Engineer: The target is a YbjN domain-containing protein from Rothia, possibly a single domain of it: MGFFDSALAPAAALQPLTAERLQQALTRLEVNCDEEGGNLIAQFEQGYFFFLLMGKGQLLNIRGTWRGSLPADKLPAASAFAESWNREMVLPKTYPTVFEQDSQQLVIMMAETNYPTGAGLTDEQLDELLSTGISAGLNVFEALNQNLGEA

The starting design is a 92-residue minibinder: SNNMIIFILRIDFFDFEDVDPEEAKKEIKDKVEDVLNQIDSFVKDKKEAEKMKKAVQEAKEKVLKGEKIKSVTVQIAEDKEKDTQSYKLTVN

In silico complex, binder last:
Amino acid sequence: MGFFDSALAPAAALQPLTAERLQQALTRLEVNCDEEGGNLIAQFEQGYFFFLLMGKGQLLNIRGTWRGSLPADKLPAASAFAESWNREMVLPKTYPTVFEQDSQQLVIMMAETNYPTGAGLTDEQLDELLSTGISAGLNVFEALNQNLGEA
Amino acid sequence: SNNMIIFILRIDFFDFEDVDPEEAKKEIKDKVEDVLNQIDSFVKDKKEAEKMKKAVQEAKEKVLKGEKIKSVTVQIAEDKEKDTQSYKLTVN
């Protein structure tokens, strides 16, 4: 790569993050998305991710939900998994929550990554944040499948 | 199951304990506004949406007055086959 070629190209400008840019980025990454409640969702075998523009576009939240679940009496094990992950890994922030459906209580595992985007970002930065956030969440889900059992 | 989509909206108020008090108030208000908007986006039953939003706003006001509320969680489960939703709100 020639120095003069790089010096002549304009640097990519930081642009506000919008829902349109978010959808375009997921398309570039070849991530198939649908909408639920007006928000983009990407579904994988191990879990699914919502992509949320929060803080009036100042925060990108990549919110992953593990597709498996655990019985409620496994909450201590789920908490220990999440604490170990959060201590050892930079991304994502992982936590259990108790989900109730049809009078059953189940442990659901969440994997969230938050990015401050209020200063704007380039398309390359956006693609990297999305790819990293999705990959980090999928790594949690695979570790859950391998270590805690039922997907 | 594969026919269920679960959406969890959570505010952990202890995330703001180490933040400058005025910045914490702003962050709490912004986060609550995001959650209120997401309730409107995901919750199909308008009466349930209003009940949840009211509960979240009340928790916000209590925290801003100094009450020790740890978190507010809204759970929305959608059964894609039945096209139905169920809801749970928890304040701790």
């Amino acid at each position: 790569m020639g120095f003069f070629d790089s010096a002549l190209a304009p640097a990519a400008a930081l642009q506000p993050l919008t829902a349109e840019r978010l959808q375009q980025a997921l398309t570039r990454l070849e991530v198939n998305c649908d909408e639920e409640g007006g928000n983009l969702i990407a579904q994988f075998e191990q879990g699914y991710f919502f992509f949320l523009l929060m803080g009036k576009g100042q925060l990108l939240n990549i919110r992953g939900t593990w597709r498996g679940s655990l019985p409620a009496d496994k909450l201590p094990a789920a908490s220990a998994f999440a604490e170990s992950w959060n201590r050892e890994m930079v991304l994502p922030k992982t936590y259990p929550t108790v989900f109730e459906q049809d009078s059953q209580q189940l442990v659901i595992m969440m994997a969230e990554t938050n990015y401050p985007t209020g200063a704007g970002l380039t398309d390359e930065q956006l693609d990297e944040l999305l790819s990293t956030g999705i990959s980090a969440g999928l790594n949690v889900f695979e570790a859950l499948n391998q270590n805690l059992g039922e997907a | 199951s594969n026919n269920m989509i679960i959406f969890i909206l959570r505010i952990d108020f202890f995330d703001f304990e180490d933040v400058d008090p005025e910045e914490a108030k702003k962050e709490i208000k912004d986060k609550v506004e995001d959650v209120l908007n997401q309730i409107d986006s995901f919750v199909k039953d308008k009466k349930e949406a209003e009940k949840m939003k009211k509960a979240v706003q009340e928790a916000k006001e209590k925290v801003l007055k100094g009450e020790k509320i740890k978190s507010v969680t809204v759970q929305i489960a959608e059964d894609k086959e039945k096209d139905t939703q169920s809801y749970k709100l928890t304040v701790n």

Where do they meet?

Analyst: Every structure and binding effect here comes from computational prediction rather than laboratory measurement. The site is mostly strands. The binder's first strand makes backbone hydrogen bonds to target Y48 and R63, with I5 and F7 lying around target F50. Its second helix reaches target M54 and E36, and its second strand rests against target F99. Each mutant is built on and compared with the reference, the best design so far.

Engineer: What happens to binding with L9K?

Analyst: Predicted binding decreases. Leucine on the first strand only grazes target R63, whereas lysine lies against it, probably bringing repulsion between the positive charges.

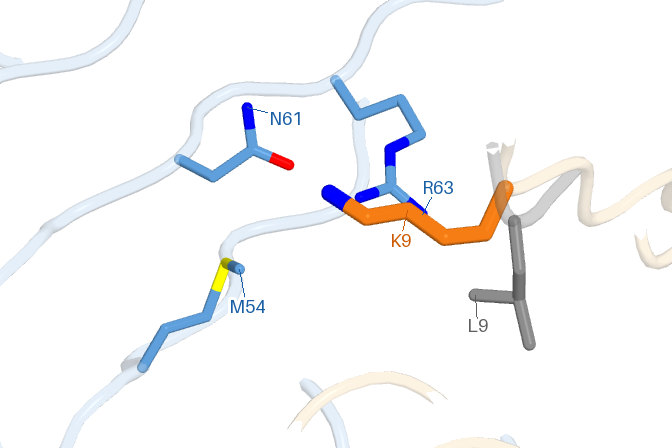
L9K near target M54, N61 and R63, with the old side chain gray, the new one orange and target residues blue. The close-ups each come from a single predicted structure, whose polar contacts are dashed; the text follows the consensus of the predictions, so the two can differ.

Engineer: Is I6Q likely to strengthen binding?

Analyst: Yes, that is the prediction, and this mutant becomes the reference. Glutamine keeps the backbone bond to target Y48 but gives up packing against F99. Binder D12 gains a salt bridge to target K93, and binder Q38 and Q75 gain hydrogen bonds to target N39 and T97, so the benefit may be indirect.

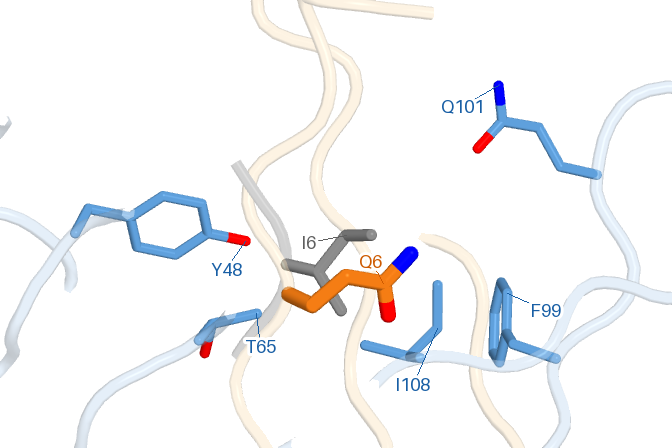
I6Q near target Y48, T65 and F99.

Engineer: Would swapping the reference for S1E with A77F improve our hit?

Analyst: No, it's a large predicted setback. The binder's first residue loses a faint touch on target Q101. On the second strand, F77 reaches target I108 as well as F99, but binder Q75 loses its hold on target T97. The ring may crowd that patch, though the edits aren't separated.

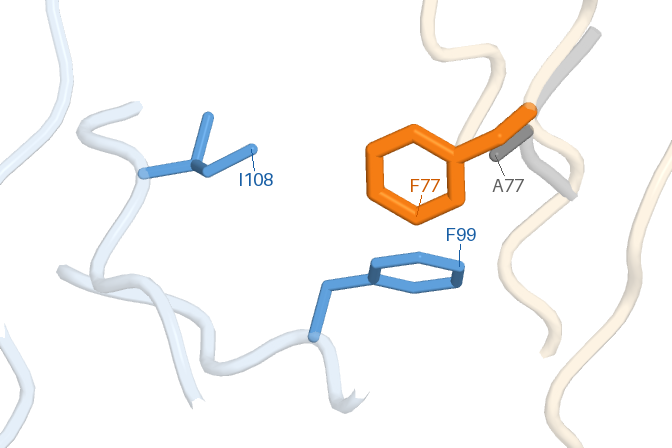
A77F beside target F99 and I108.

Engineer: Would one expect Q6L with Q75E to bind less well than the reference?

Analyst: Yes, much weaker binding is expected. L6 adds packing against target T65, F99 and I108, but E75 loses the hydrogen bond to target T97 and only skims that surface. The added nonpolar contact apparently cannot make up for the losses.

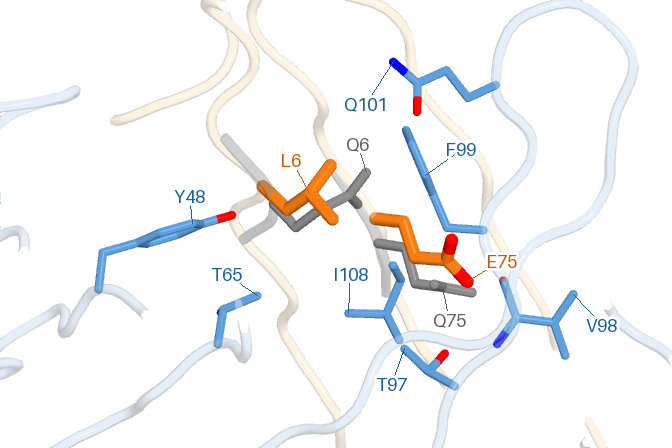
Q6L and Q75E among target T65, T97, F99 and I108.

Engineer: Does Q6V with S86M gain or lose affinity?

Analyst: It loses a great deal of predicted affinity. V6 keeps the backbone bond, and M86 on the third strand settles against target F99, which serine hardly reaches. However, binder K88 leaves that ring and binder D15 loses its salt bridge to target K93, possibly a poor trade.

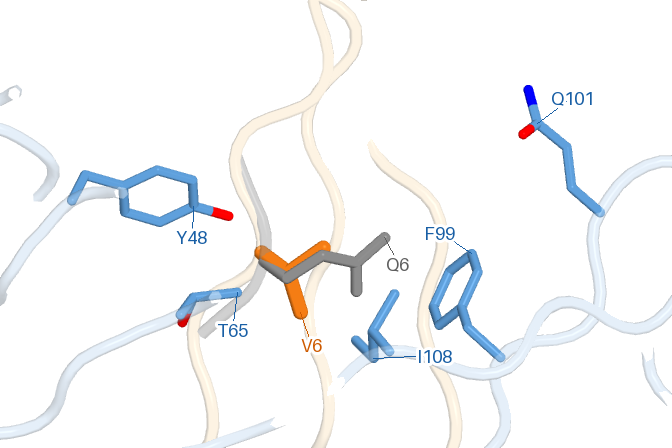
Q6V near target Y48, F99 and I108.

Engineer: If I drop D12Y with S41A from the panel, do I miss a better binder?

Analyst: No, modelled binding declines sharply. Tyrosine removes the first strand's salt bridge to target K93, and the one from binder D15 goes too. Alanine removes the second helix's hydrogen bond to the backbone of target G37. Either edit could be responsible.

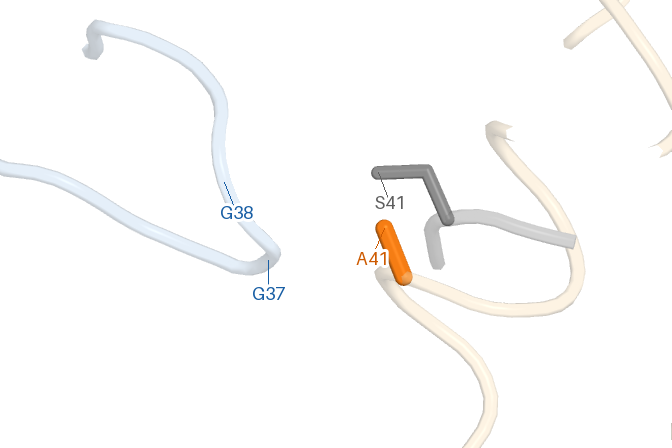
S41A beside target G37 and G38.

Engineer: Suppose I introduce F42M. What happens to binding?

Analyst: Predicted binding stays put, so the reference keeps F42. Both side chains on the second helix cover target E36, G37 and F50, suggesting that a ring isn't essential here.

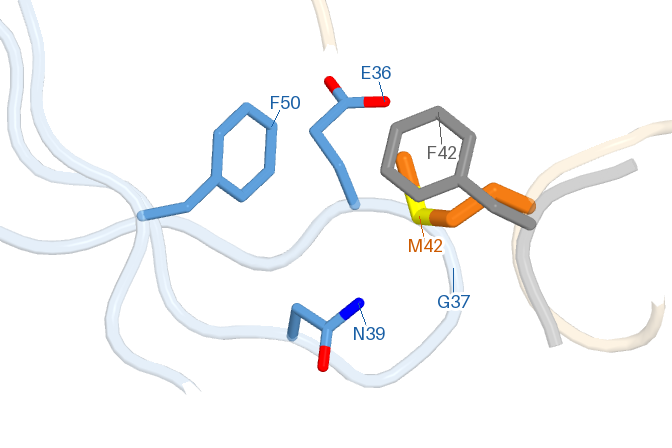
F42M near target E36, G37 and F50.

Engineer: Is I8N with D15Q likely to strengthen binding?

Analyst: No, it's predicted to weaken it. On the first strand, N8 still touches target M110 but loses T97 and the backbone bond to R63. On the first helix, neutral Q15 gives up the salt bridge to target K93.

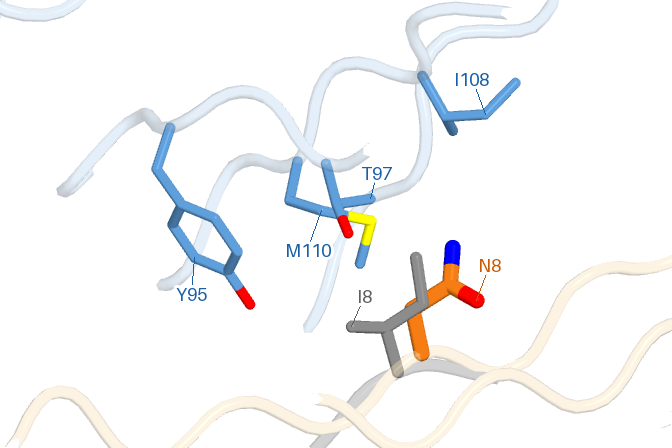
I8N near target Y95, T97 and M110.

Engineer: Would I5V with D34T improve on the reference?

Analyst: No, it's a large computed setback. In the reference, I5 nestles among target I41, Y48 and F50, while D34 touches target M54 and bonds to the G55 backbone. The mutant cannot be placed reliably on the target, so there are no new contacts to explain the result.

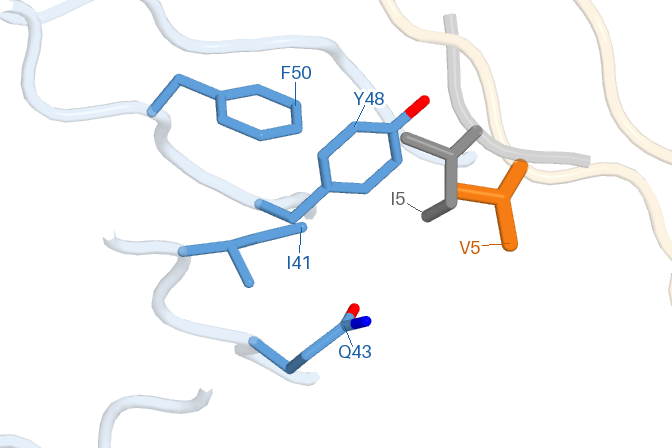
I5V with target I41, Y48 and F50.

Engineer: Should I expect L9E to bind less well?

Analyst: Yes, weaker binding is expected. Glutamate turns a glancing contact with target R63 into a salt bridge, but binder D12 and D15 lose theirs to target K93, and binder R10 leaves target Y95. With both charges faring worse, this position may prefer a neutral side chain.

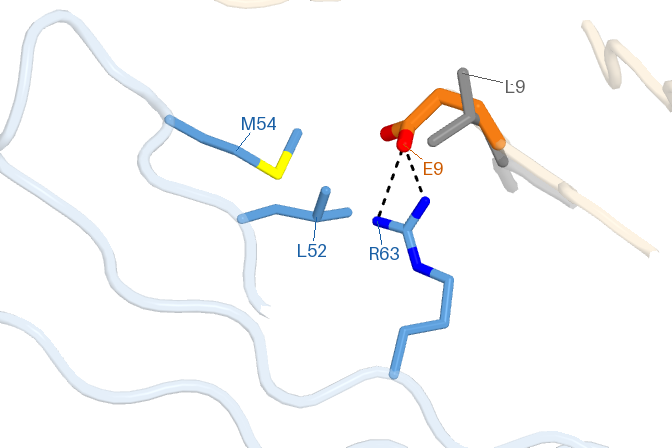
L9E near target L52, M54 and R63.

Engineer: Tell me whether D12Q with K88V gains or loses affinity.

Analyst: It loses heavily in the prediction. Both salt bridges to target K93 disappear. On the third strand, lysine bonds to the backbone of target V98 and lies along F99, whereas the shorter valine scarcely reaches the ring.

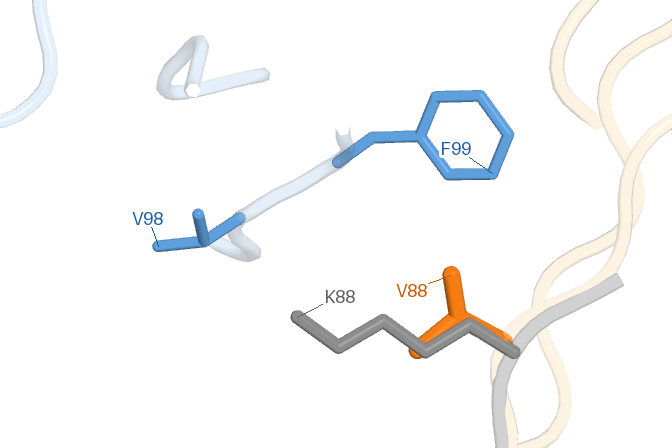
K88V beside target V98 and F99.

Engineer: Would skipping I8Q with K88L mean missing a better binder?

Analyst: No, predicted binding falls steeply. Q8 keeps the backbone bond and adds a hydrogen bond to target T97, but leaves M110. L88 loses target V98 and F99, and the bridges to target K93 vanish again.

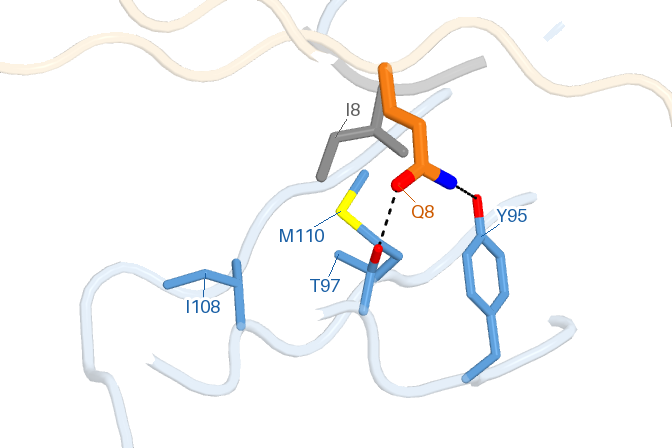
I8Q near target T97, I108 and M110.

Engineer: What happens if I introduce F7Y with R10W?

Analyst: Computed binding decreases greatly. Y7 hydrogen-bonds to target E36 but abandons L52, while W10 adds target K93 to its contact with Y95. A hydroxyl may suit the nonpolar patch under position 7 poorly, but the tryptophan could also be at fault.

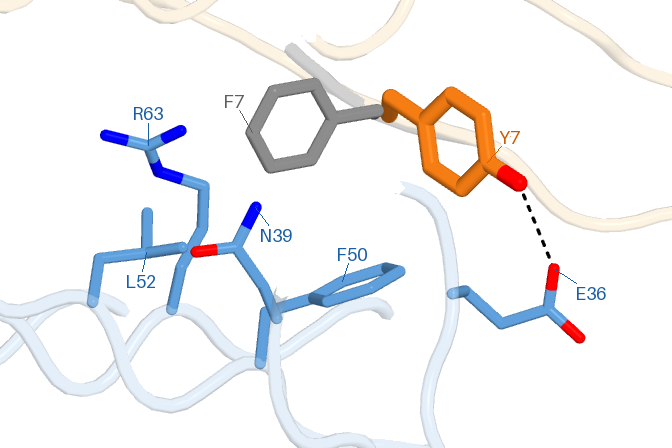
F7Y near target E36, F50 and L52.

Engineer: Is E33I likely to strengthen binding?

Analyst: No, the model has it weakening. Glutamate on the second helix just brushes target K56, and isoleucine makes no lasting contact. Binder I8 and Q75 also lose packing against target T97, but the local contacts explain little.

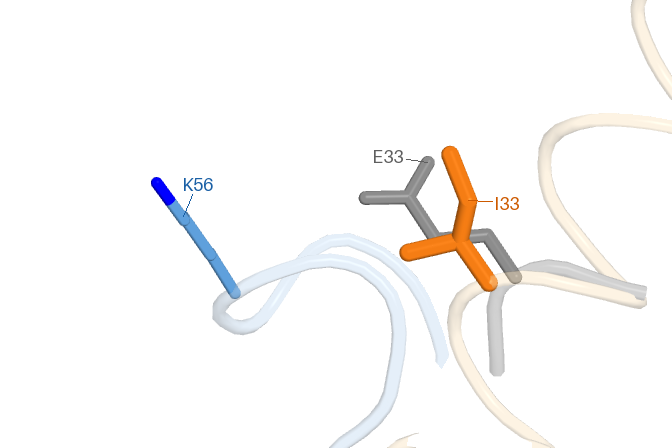
E33I beside target K56.

Engineer: Would switching to I5M with K88Y improve our hit?

Analyst: No, it's a predicted setback. M5 trades target F50 for E36. Y88 stays on target F99 but bonds to the backbone of E100 instead of V98, and binder Q75 loses its packing nearby, perhaps through crowding.

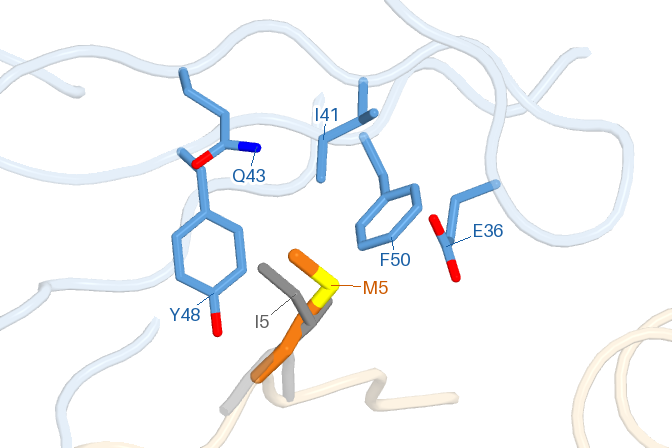
I5M among target E36, I41, Y48 and F50.

Engineer: Would one anticipate weaker binding from N3H with I8T?

Analyst: No, better binding is predicted, and both edits join the reference. Loop position 3 has no stable target contact before or after. T8 keeps the backbone bond to target R63 and the packing against M110, while losing T97. Threonine's branched shape may preserve the strand as isoleucine does, but the contacts don't explain the gain.

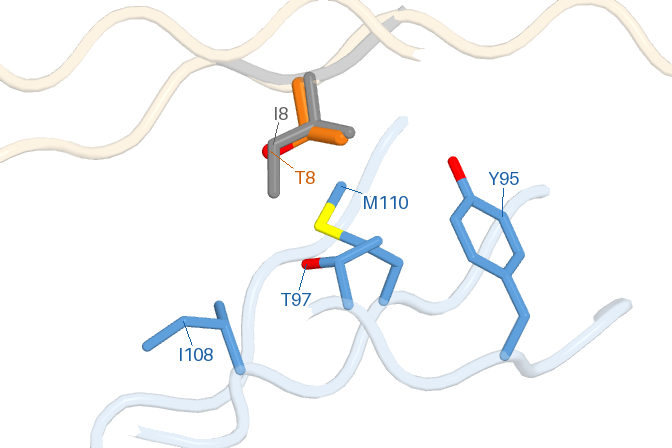
I8T near target Y95, T97 and M110.

Engineer: Does E33V with D34S gain or lose affinity?

Analyst: Its modelled affinity drops a long way. V33 loses the light touch on target K56. S34 still meets target M54 but no longer bonds to the G55 backbone, which may loosen the second helix's grip.

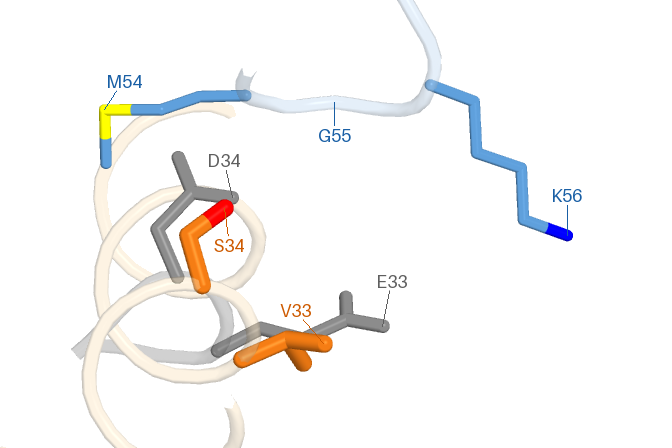
D34S and E33V beside target M54, G55 and K56.

Engineer: If I drop F7M with E78H, do I miss a better binder?

Analyst: Yes, keep it; it's predicted to bind better and becomes the reference. M7 covers target F50 and L52 as phenylalanine does. On the second strand, H78 replaces a negative charge close to target E36 with a hydrogen bond to it. Relieved repulsion is a plausible reason, though neither edit appears alone.

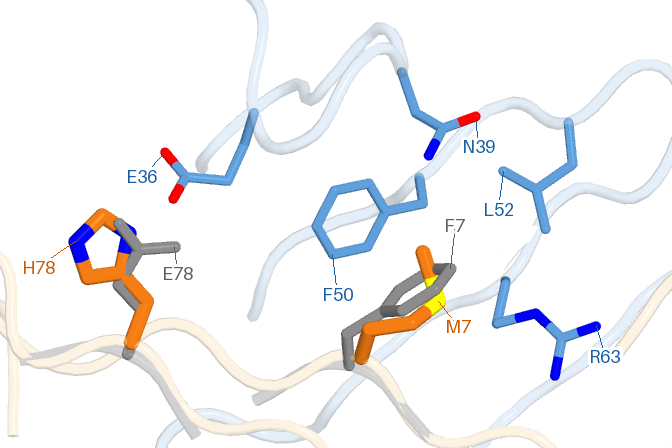
F7M and E78H near target E36, F50 and L52.

Engineer: Which design comes out best overall?

Analyst: The one carrying N3H, I6Q, F7M, I8T and E78H, with a confidently modelled interface and far better predicted binding than the start: SNHMIQMTLRIDFFDFEDVDPEEAKKEIKDKVEDVLNQIDSFVKDKKEAEKMKKAVQEAKEKVLKGEKIKSVTVQIAHDKEKDTQSYKLTVN

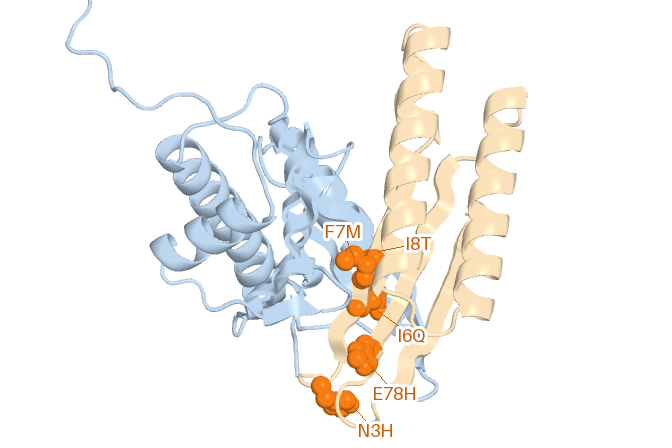
The final complex, with the target pale blue, the binder pale orange and side chains that differ from the start as orange spheres.

Engineer: So what does this target want from a binder?

Analyst: The predictions favor a first strand held by backbone bonds to target Y48 and R63, with glutamine at 6 and a compact, branched residue such as threonine at 8. They favor nonpolar side chains around target F50: isoleucine at 5, and methionine or phenylalanine at 7 and 42.

Around that core, they favor acidic residues at 12 and 15 for target K93, though only D15 bridges it in the final model, and a hydrogen-bonding partner such as H78 for target E36. Binder D34 and S41 hold target loop backbones, while binder Q75, a small A77 and K88 surround target F99.

They disfavor either charge at binder position 9, a nonpolar residue at 33, and added bulk near target F99 that costs existing contacts. Most mutants pair two edits, so many of these preferences remain inferences.